Nanobody binding to a (2Fe-2S) ferredoxin domain-containing protein

The target, a (2Fe-2S) ferredoxin domain-containing protein, had this sequence: MVIVEVCIGTDCHSKGAYELVRALKSLVKKNNLNDQVVIKGTFCVGHCTKAVSVKVDHDRIYSVEPEKAEEFFNECIKGNLELCRI

The starting nanobody had this one: QVQLVESGGGVVQPGRSLRLSCAASGSGFRIAYEGWYRQAPGKQRELVASIIIFDGRINYADSVKGRFTISRDNSKNTMYLQMNSLKPEDTAVYYCYAETYRRSGNTFDFTGDYWGQGTQVTVSS

Folding the sequences together gives this model.
Amino acid sequence: MVIVEVCIGTDCHSKGAYELVRALKSLVKKNNLNDQVVIKGTFCVGHCTKAVSVKVDHDRIYSVEPEKAEEFFNECIKGNLELCRI
Amino acid sequence: QVQLVESGGGVVQPGRSLRLSCAASGSGFRIAYEGWYRQAPGKQRELVASIIIFDGRINYADSVKGRFTISRDNSKNTMYLQMNSLKPEDTAVYYCYAETYRRSGNTFDFTGDYWGQGTQVTVSS
């Protein structure tokens, strides 16, 4: 089970965060990954980033522009490689 | 567990106004996001207006900016869409939508997607 936590709320760089949540949830559904990937919200990931802060599997924090949701999903959530250069 | 009940649709002439309401009912729910969507025959359902509850941010489709106003009465869990200066291209079935959540410590889980049954809006001369 891959846990993806998107920083939402009034902290820094939350603009577009919910749009990113919606995009990621749609991608999980389209790829039939509902049993393997869960998208959650969080009020704090511990660090502000330039774009929307996203934590994957309680591990790395990524900075994701909402318009690049599909690229992030394919490379960092579906893939098992460290090629997440978004 | 959450029911969305829409009202306010109808048939009106171009240039007139309508106000849609969407009352959310149930127990033990919190709303993360609410929106109005519409679907014309043969077209995909599209966002018209939305409110992100966490930060109060409101978004409108370009086609309705300046004409439509979304609002919410939090005490009644009721969302409204004031539709002014209606045009024939606004003809569609209008749906309200809500996504719910449950908070667990510093994180929260999205617990459901709910749609209303739809209300027809027809703008014709």

Numbering is sequential along each chain and follows no antibody scheme. All structures and binding effects described here were computed, and none was measured.

The site joined a target helix, bearing Y18, E19, V21, R22 and K25, to a strand running from I39 to T42, with I8, F43 and C44 in nearby loops. On the helix, binder Y33 and I52 lay against Y18, while binder R57, E99 and D113 formed salt bridges. Along the strand, the binder's CDR3 loop made backbone hydrogen bonds through N106 and F108, and its F110 spanned the two regions. Each round was compared with the reference, meaning the best design so far.

Round 1 made the change I52D in CDR2, and predicted binding was essentially unchanged. Aspartate rested against target Y18 as isoleucine had, which suggests that this contact did not require a hydrophobic side chain. The starting design remained the reference.

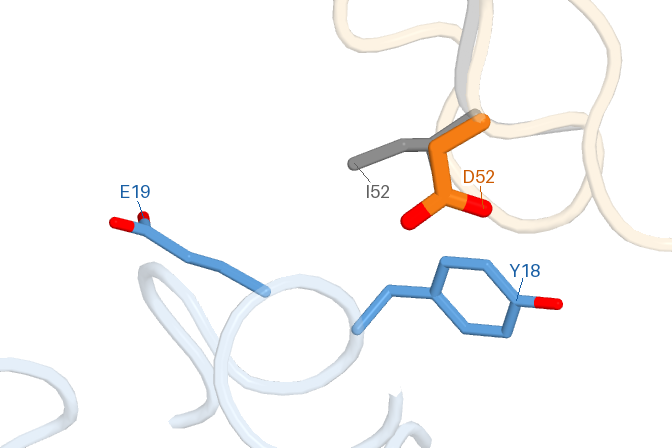
I52D is shown with target Y18 and E19, the old side chain in gray, the new one in orange and the target residues in blue. Only one of the repeated predictions is pictured each time, with dashes for its possible hydrogen bonds; the text goes by what most predictions agree on, which may be fewer bonds.

In round 2, F108I was predicted to improve binding. Isoleucine kept the backbone hydrogen bond to target G41 and the packing against I8, G41 and F43, giving up only T42, while binder N106 gained packing against target F43 and C44. A smaller hydrophobic group may have let CDR3 settle more closely along the strand. This design became the reference.

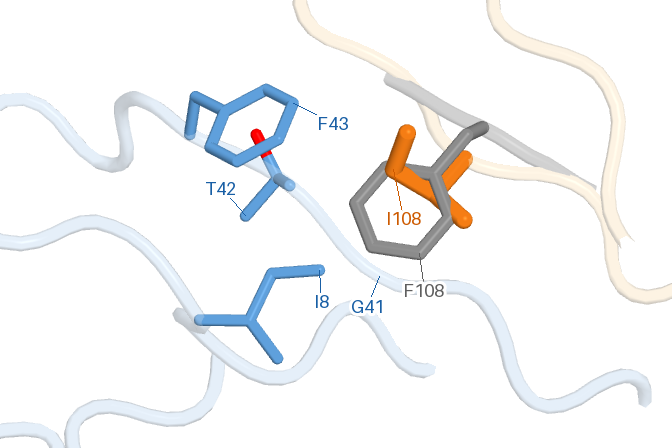
F108I is shown with target I8, G41, T42 and F43.

Round 3 combined F54E with R103K, and predicted affinity fell sharply. Binder F54 had touched target I8, and binder R103 target F43, but the variant could not be placed with confidence. A carboxylate beside nonpolar I8 is a plausible cause, although neither change was tested alone.

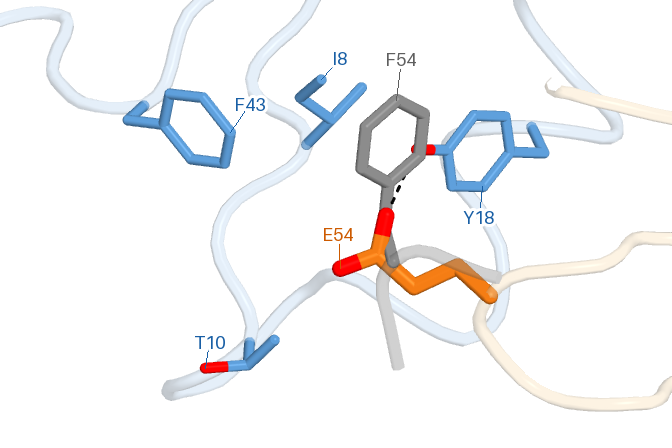
F54E is shown with target I8, T10, Y18 and F43.

Round 4 paired T107I with D113N, which together were predicted to be harmless but brought no clear gain and were not kept. Either side chain at 107 only grazed the target around E5, K40 and G41. Position 113 had no lasting contact in the reference or the variant, so there was apparently little to disturb.

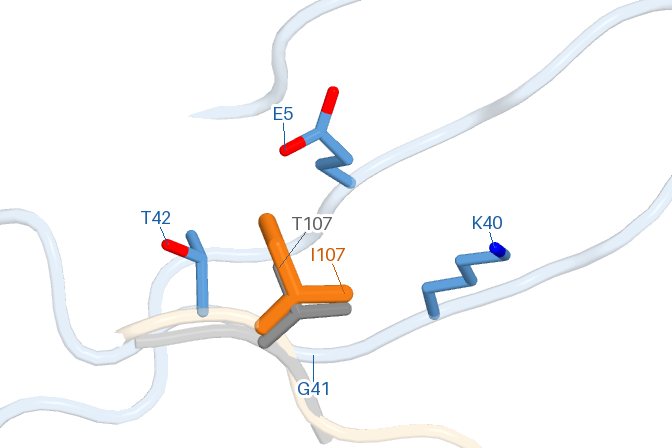
T107I is shown with target E5, K40, G41 and T42.

With T107S and I108E in round 5, predicted binding was greatly reduced. Serine met target K40, and glutamate kept the backbone bond to target G41 but lost I8. Elsewhere, binder Y97 lost its hydrogen bond to target R22, and binder E99 its salt bridge to K25. A charge in place of hydrophobic packing probably contributed.

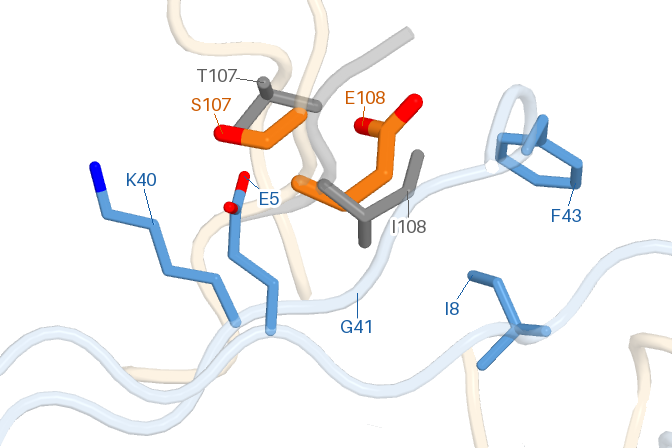
T107S and I108E are shown with target E5, I8, K40, G41 and F43.

Round 6 tried R30S in CDR1 and left predicted affinity about where it was. Neither residue had a steady contact with the target, and the change was not retained.

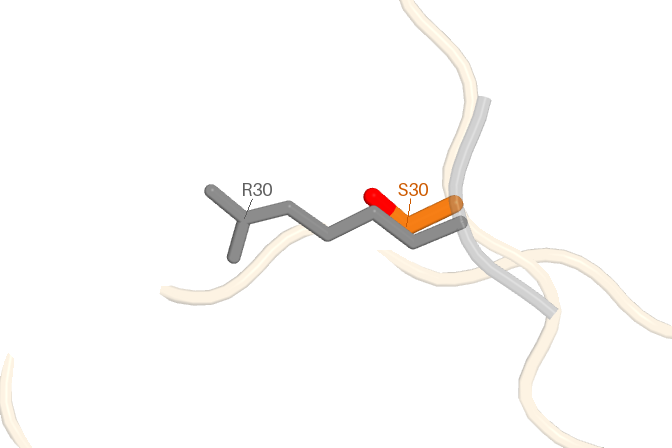
R30S is shown with no target residue near enough to be drawn.

In round 7, I108K was predicted to impair binding. Lysine preserved the backbone bond to target G41 but no longer packed against I8 or F43. Because this change came alone, it suggests that the backbone bond needed the support of a nonpolar side chain between those two residues.

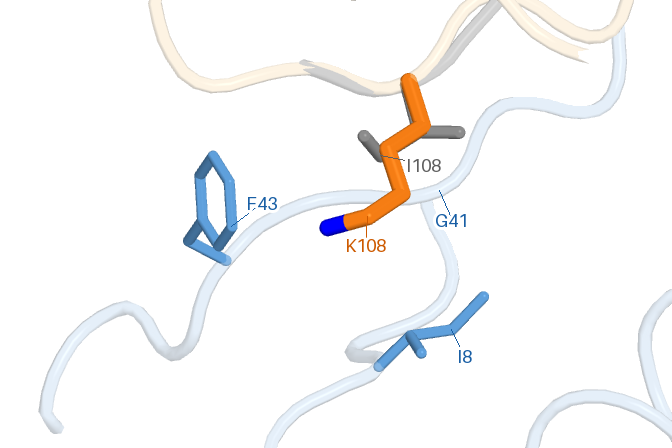
I108K is shown with target I8, G41 and F43.

Round 8 introduced Y33W and I108Y, and predicted affinity dropped steeply. Tryptophan held target Y18 but lost the contact Y33 had made with R22, while tyrosine at 108 held target G41 and F43 but lost I8. Both larger side chains thus reached fewer neighbours, and either may have fitted poorly.

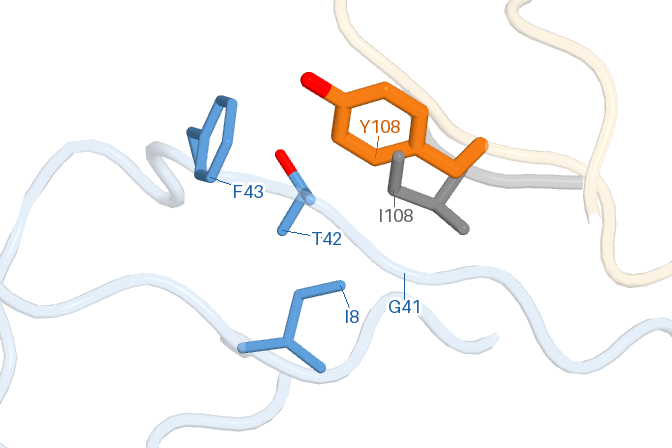
I108Y is shown with target I8, G41, T42 and F43.

The changes of round 9, I52V and E99Y, were predicted to be very harmful. Valine still touched target Y18. Tyrosine spread over target Y18, V21, R22 and K25 and bonded to the R22 backbone, but the glutamate's hydrogen bond to Y18 and salt bridge to K25 were gone. Broader packing may have been a poor substitute for an acid beside the helix's basic residues.

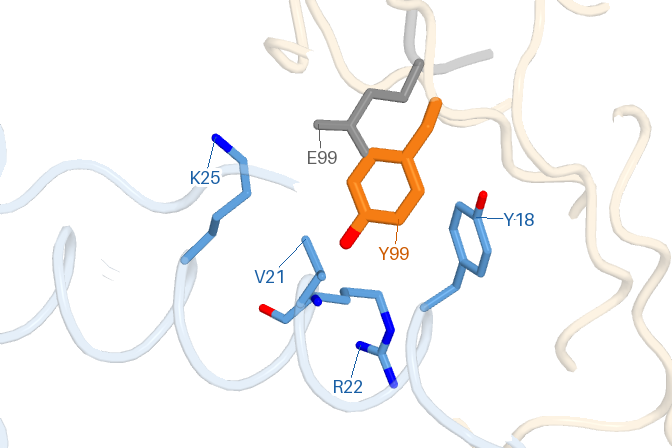
E99Y is shown with target Y18, V21, R22 and K25.

Round 10 brought D109Y together with D113N, and predicted affinity rose. Tyrosine lay against target K40 without the former salt bridge, and position 113 still had no steady partner. Binder F110 gained target I8, I52 gained E19, and E99 shifted from K25 to R22, although some other contacts lapsed. An aromatic ring can cover the hydrocarbon stem of a lysine, which may have helped, but the gain belonged to the pair. Both changes entered the reference.

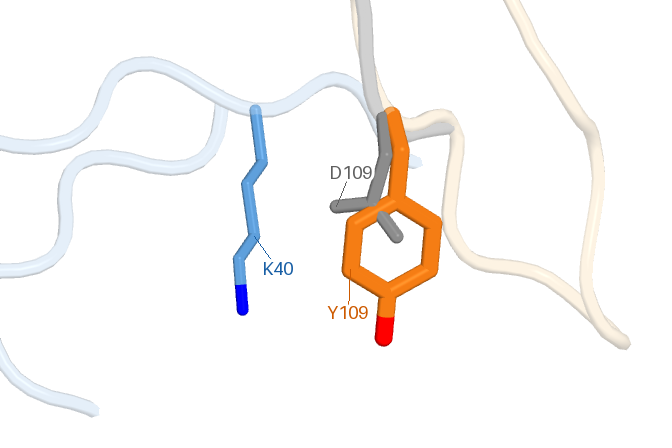
D109Y is shown with target K40.

In round 11, Y33Q and E99L reduced predicted binding. Glutamine kept target Y18 but not R22. Leucine touched target V21, replacing the glutamate's hydrogen bond to Y18 and salt bridge to R22. The loss may again have reflected a weaker hold on the helix, despite a new hydrogen bond from binder Y37 to target R22.

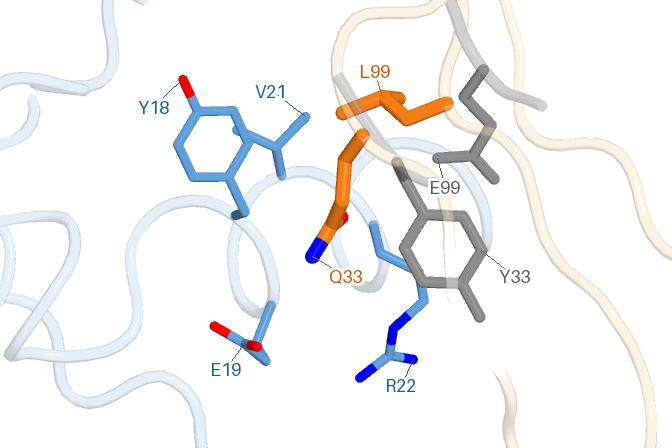
Y33Q and E99L are shown with target Y18, E19, V21 and R22.

Round 12 tested Y33S with F110R and was predicted to impair binding severely. No reliable pose emerged. In the reference, binder F110 had lain among target I8, Y18, V21, I39, K40 and G41, a largely nonpolar setting that would probably suit arginine badly. Removing the ring at 33 could also have mattered.

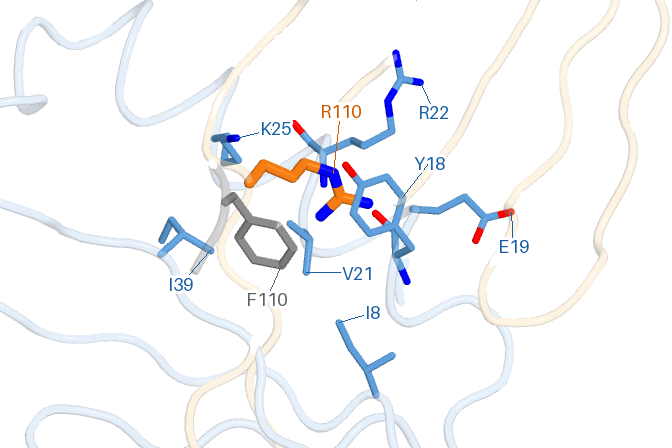
F110R, laid onto the earlier design's pose, is shown with target I8, Y18, E19, V21, R22, K25 and I39.

After A32L and I52Q in round 13, predicted affinity was far lower. Both positions still touched target Y18, and glutamine added a hydrogen bond to E19, but binder F54 lost target Y18 and binder F110 lost I8. Since position 52 had tolerated aspartate, crowding by leucine is a reasonable, though unproven, explanation.

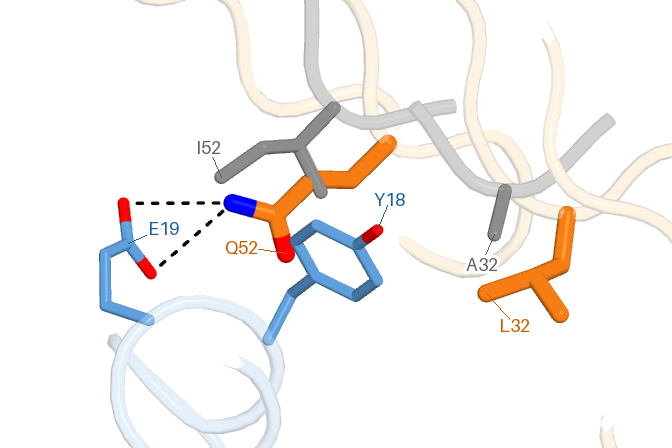
A32L and I52Q are shown with target Y18 and E19.

Round 14 joined T107I to I108R, and predicted binding was much reduced. The variant had no dependable placement from which to read contacts. T107I had been tolerated in round 4, so suspicion falls on the charged arginine, which replaced the isoleucine between target I8 and F43.

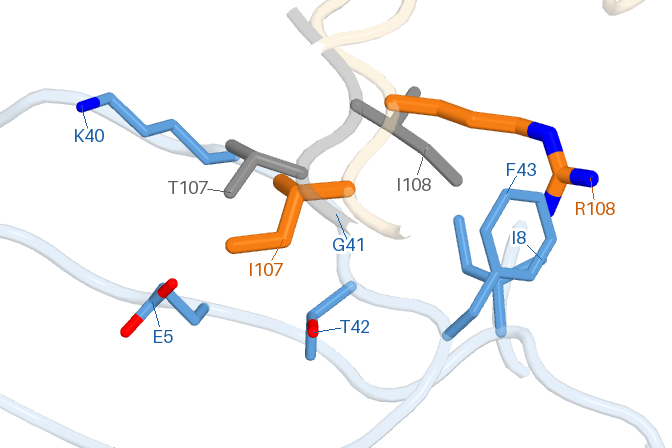
T107I and I108R, laid onto the earlier design's pose, are shown with target E5, I8, K40, G41, T42 and F43.

In round 15, I108F and Y109E were predicted to be harmful. Phenylalanine reached the same target residues as isoleucine, and glutamate exchanged packing on target K40 for a salt bridge. The result agreed with the preference for isoleucine in round 2, and the new charge pair did not rescue the design.

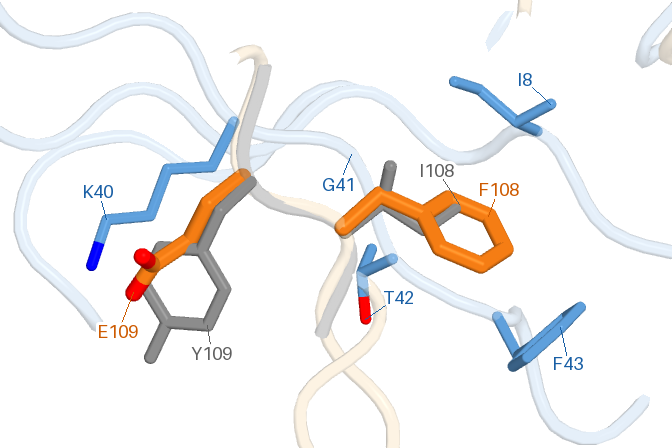
I108F and Y109E are shown with target I8, K40, G41, T42 and F43.

Round 16 made the single change A32K, and predicted affinity fell a long way. Alanine had sat against target Y18, whereas the lysine variant could not be positioned reliably. There was probably no room for a long, charged side chain, a reading consistent with the leucine variant of round 13.

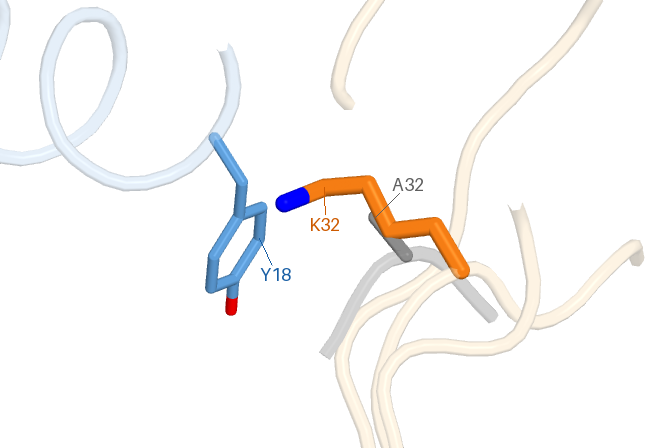
A32K is shown with target Y18.

Round 17 combined Y33V and T107V, which were predicted to impair binding greatly. Valine at 107 met target K40, while valine at 33 kept target Y18 but lost R22. Binder A32 and F54 also came away from Y18, hinting that the tyrosine had helped to organize its neighbours around that ring, though its effect was not isolated.

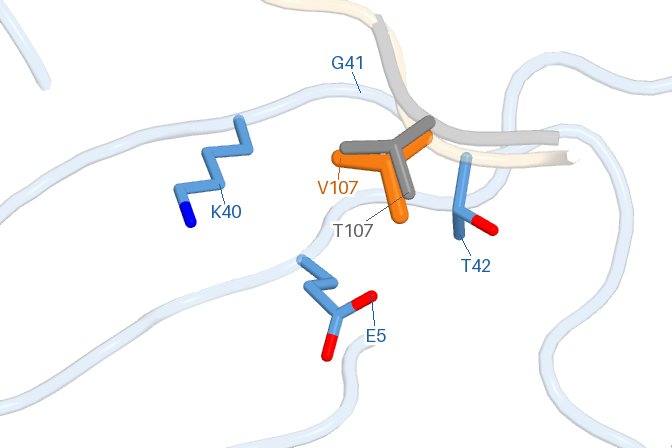
T107V is shown with target E5, K40, G41 and T42.

With T100V and R103V in round 18, predicted binding was improved. Position 100 had no stable target contact before or after, and valine at 103 lay against target F43 as arginine had. Binder N106 gained a hydrogen bond to target T42 and binder T107 settled against K40, while F110 lost target I8. The valines may have favored a better CDR3 shape, but their own contacts do not explain the gain. Both were carried forward.

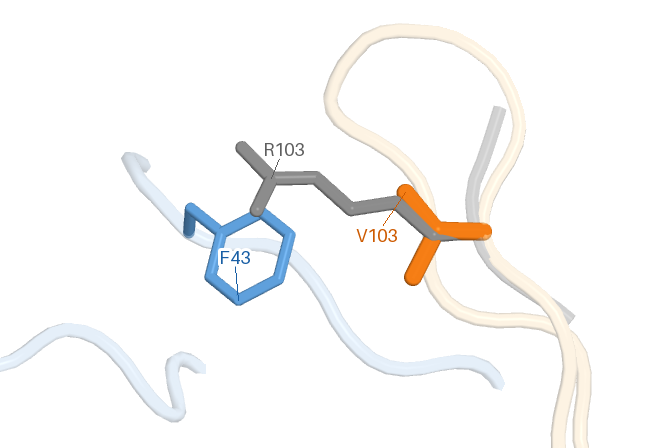
R103V is shown with target F43.

Round 19 made the reversions I108F and Y109D, and predicted affinity fell. Position 108 kept its partners, aspartate traded packing for a salt bridge to target K40, and binder T107 lost its contact with that lysine. As in round 15, the predictions preferred isoleucine and tyrosine to phenylalanine and an acid.

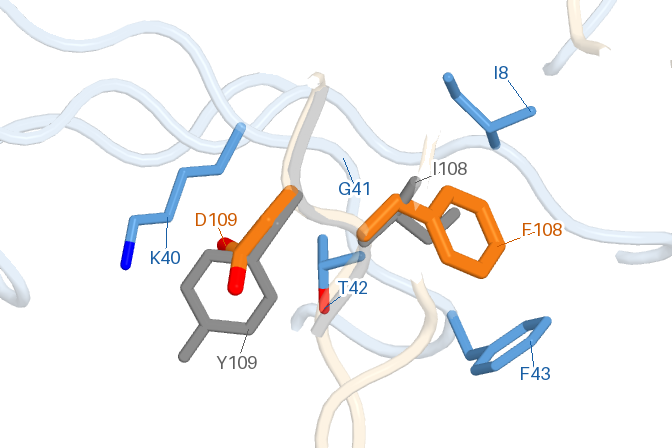
I108F and Y109D are shown with target I8, K40, G41, T42 and F43.

The best design was therefore that of round 18, carrying T100V, R103V, F108I, D109Y and D113N, all in CDR3. Its predicted binding was far better than that of the starting nanobody, and its interface was modelled with confidence.

Its sequence was: QVQLVESGGGVVQPGRSLRLSCAASGSGFRIAYEGWYRQAPGKQRELVASIIIFDGRINYADSVKGRFTISRDNSKNTMYLQMNSLKPEDTAVYYCYAEVYRVSGNTIYFTGNYWGQGTQVTVSS

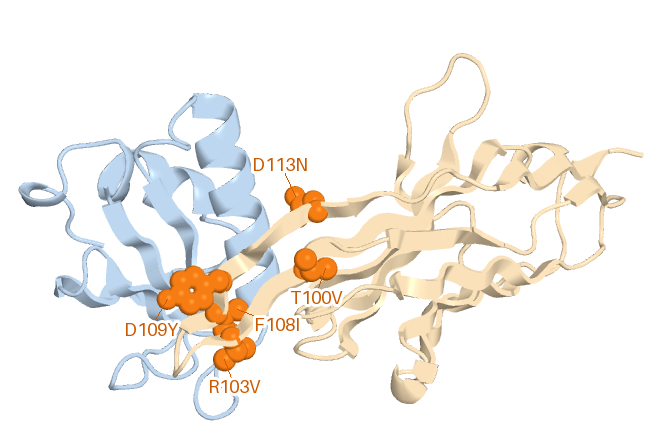
The final complex is shown with the target in pale blue, the binder in pale orange and the side chains that differ from the start as orange spheres.

Along the target strand, the predictions favor a CDR3 that bonds backbone to backbone with G41 and F43, through binder positions 108 and 106, and supports those bonds with nonpolar packing. The clearest preference is for a compact hydrophobic residue at 108, with isoleucine reaching both target I8 and F43. They also favor phenylalanine at 110 between helix and strand, tyrosine at 109 against target K40, and valines at 100 and 103, although that evidence comes from paired changes.

At the helix, they favor surrounding target Y18 with a small residue at binder 32, tyrosine at 33 and phenylalanine at 54, while glutamate at 99 engages target Y18 and R22. Of these, only position 32 was tested alone. Binder positions 30 and 52 appear more forgiving. The predictions argue against bulk at 32, charge at 108 and probably at 54 and 110, and giving up the acid at 99 for packing alone.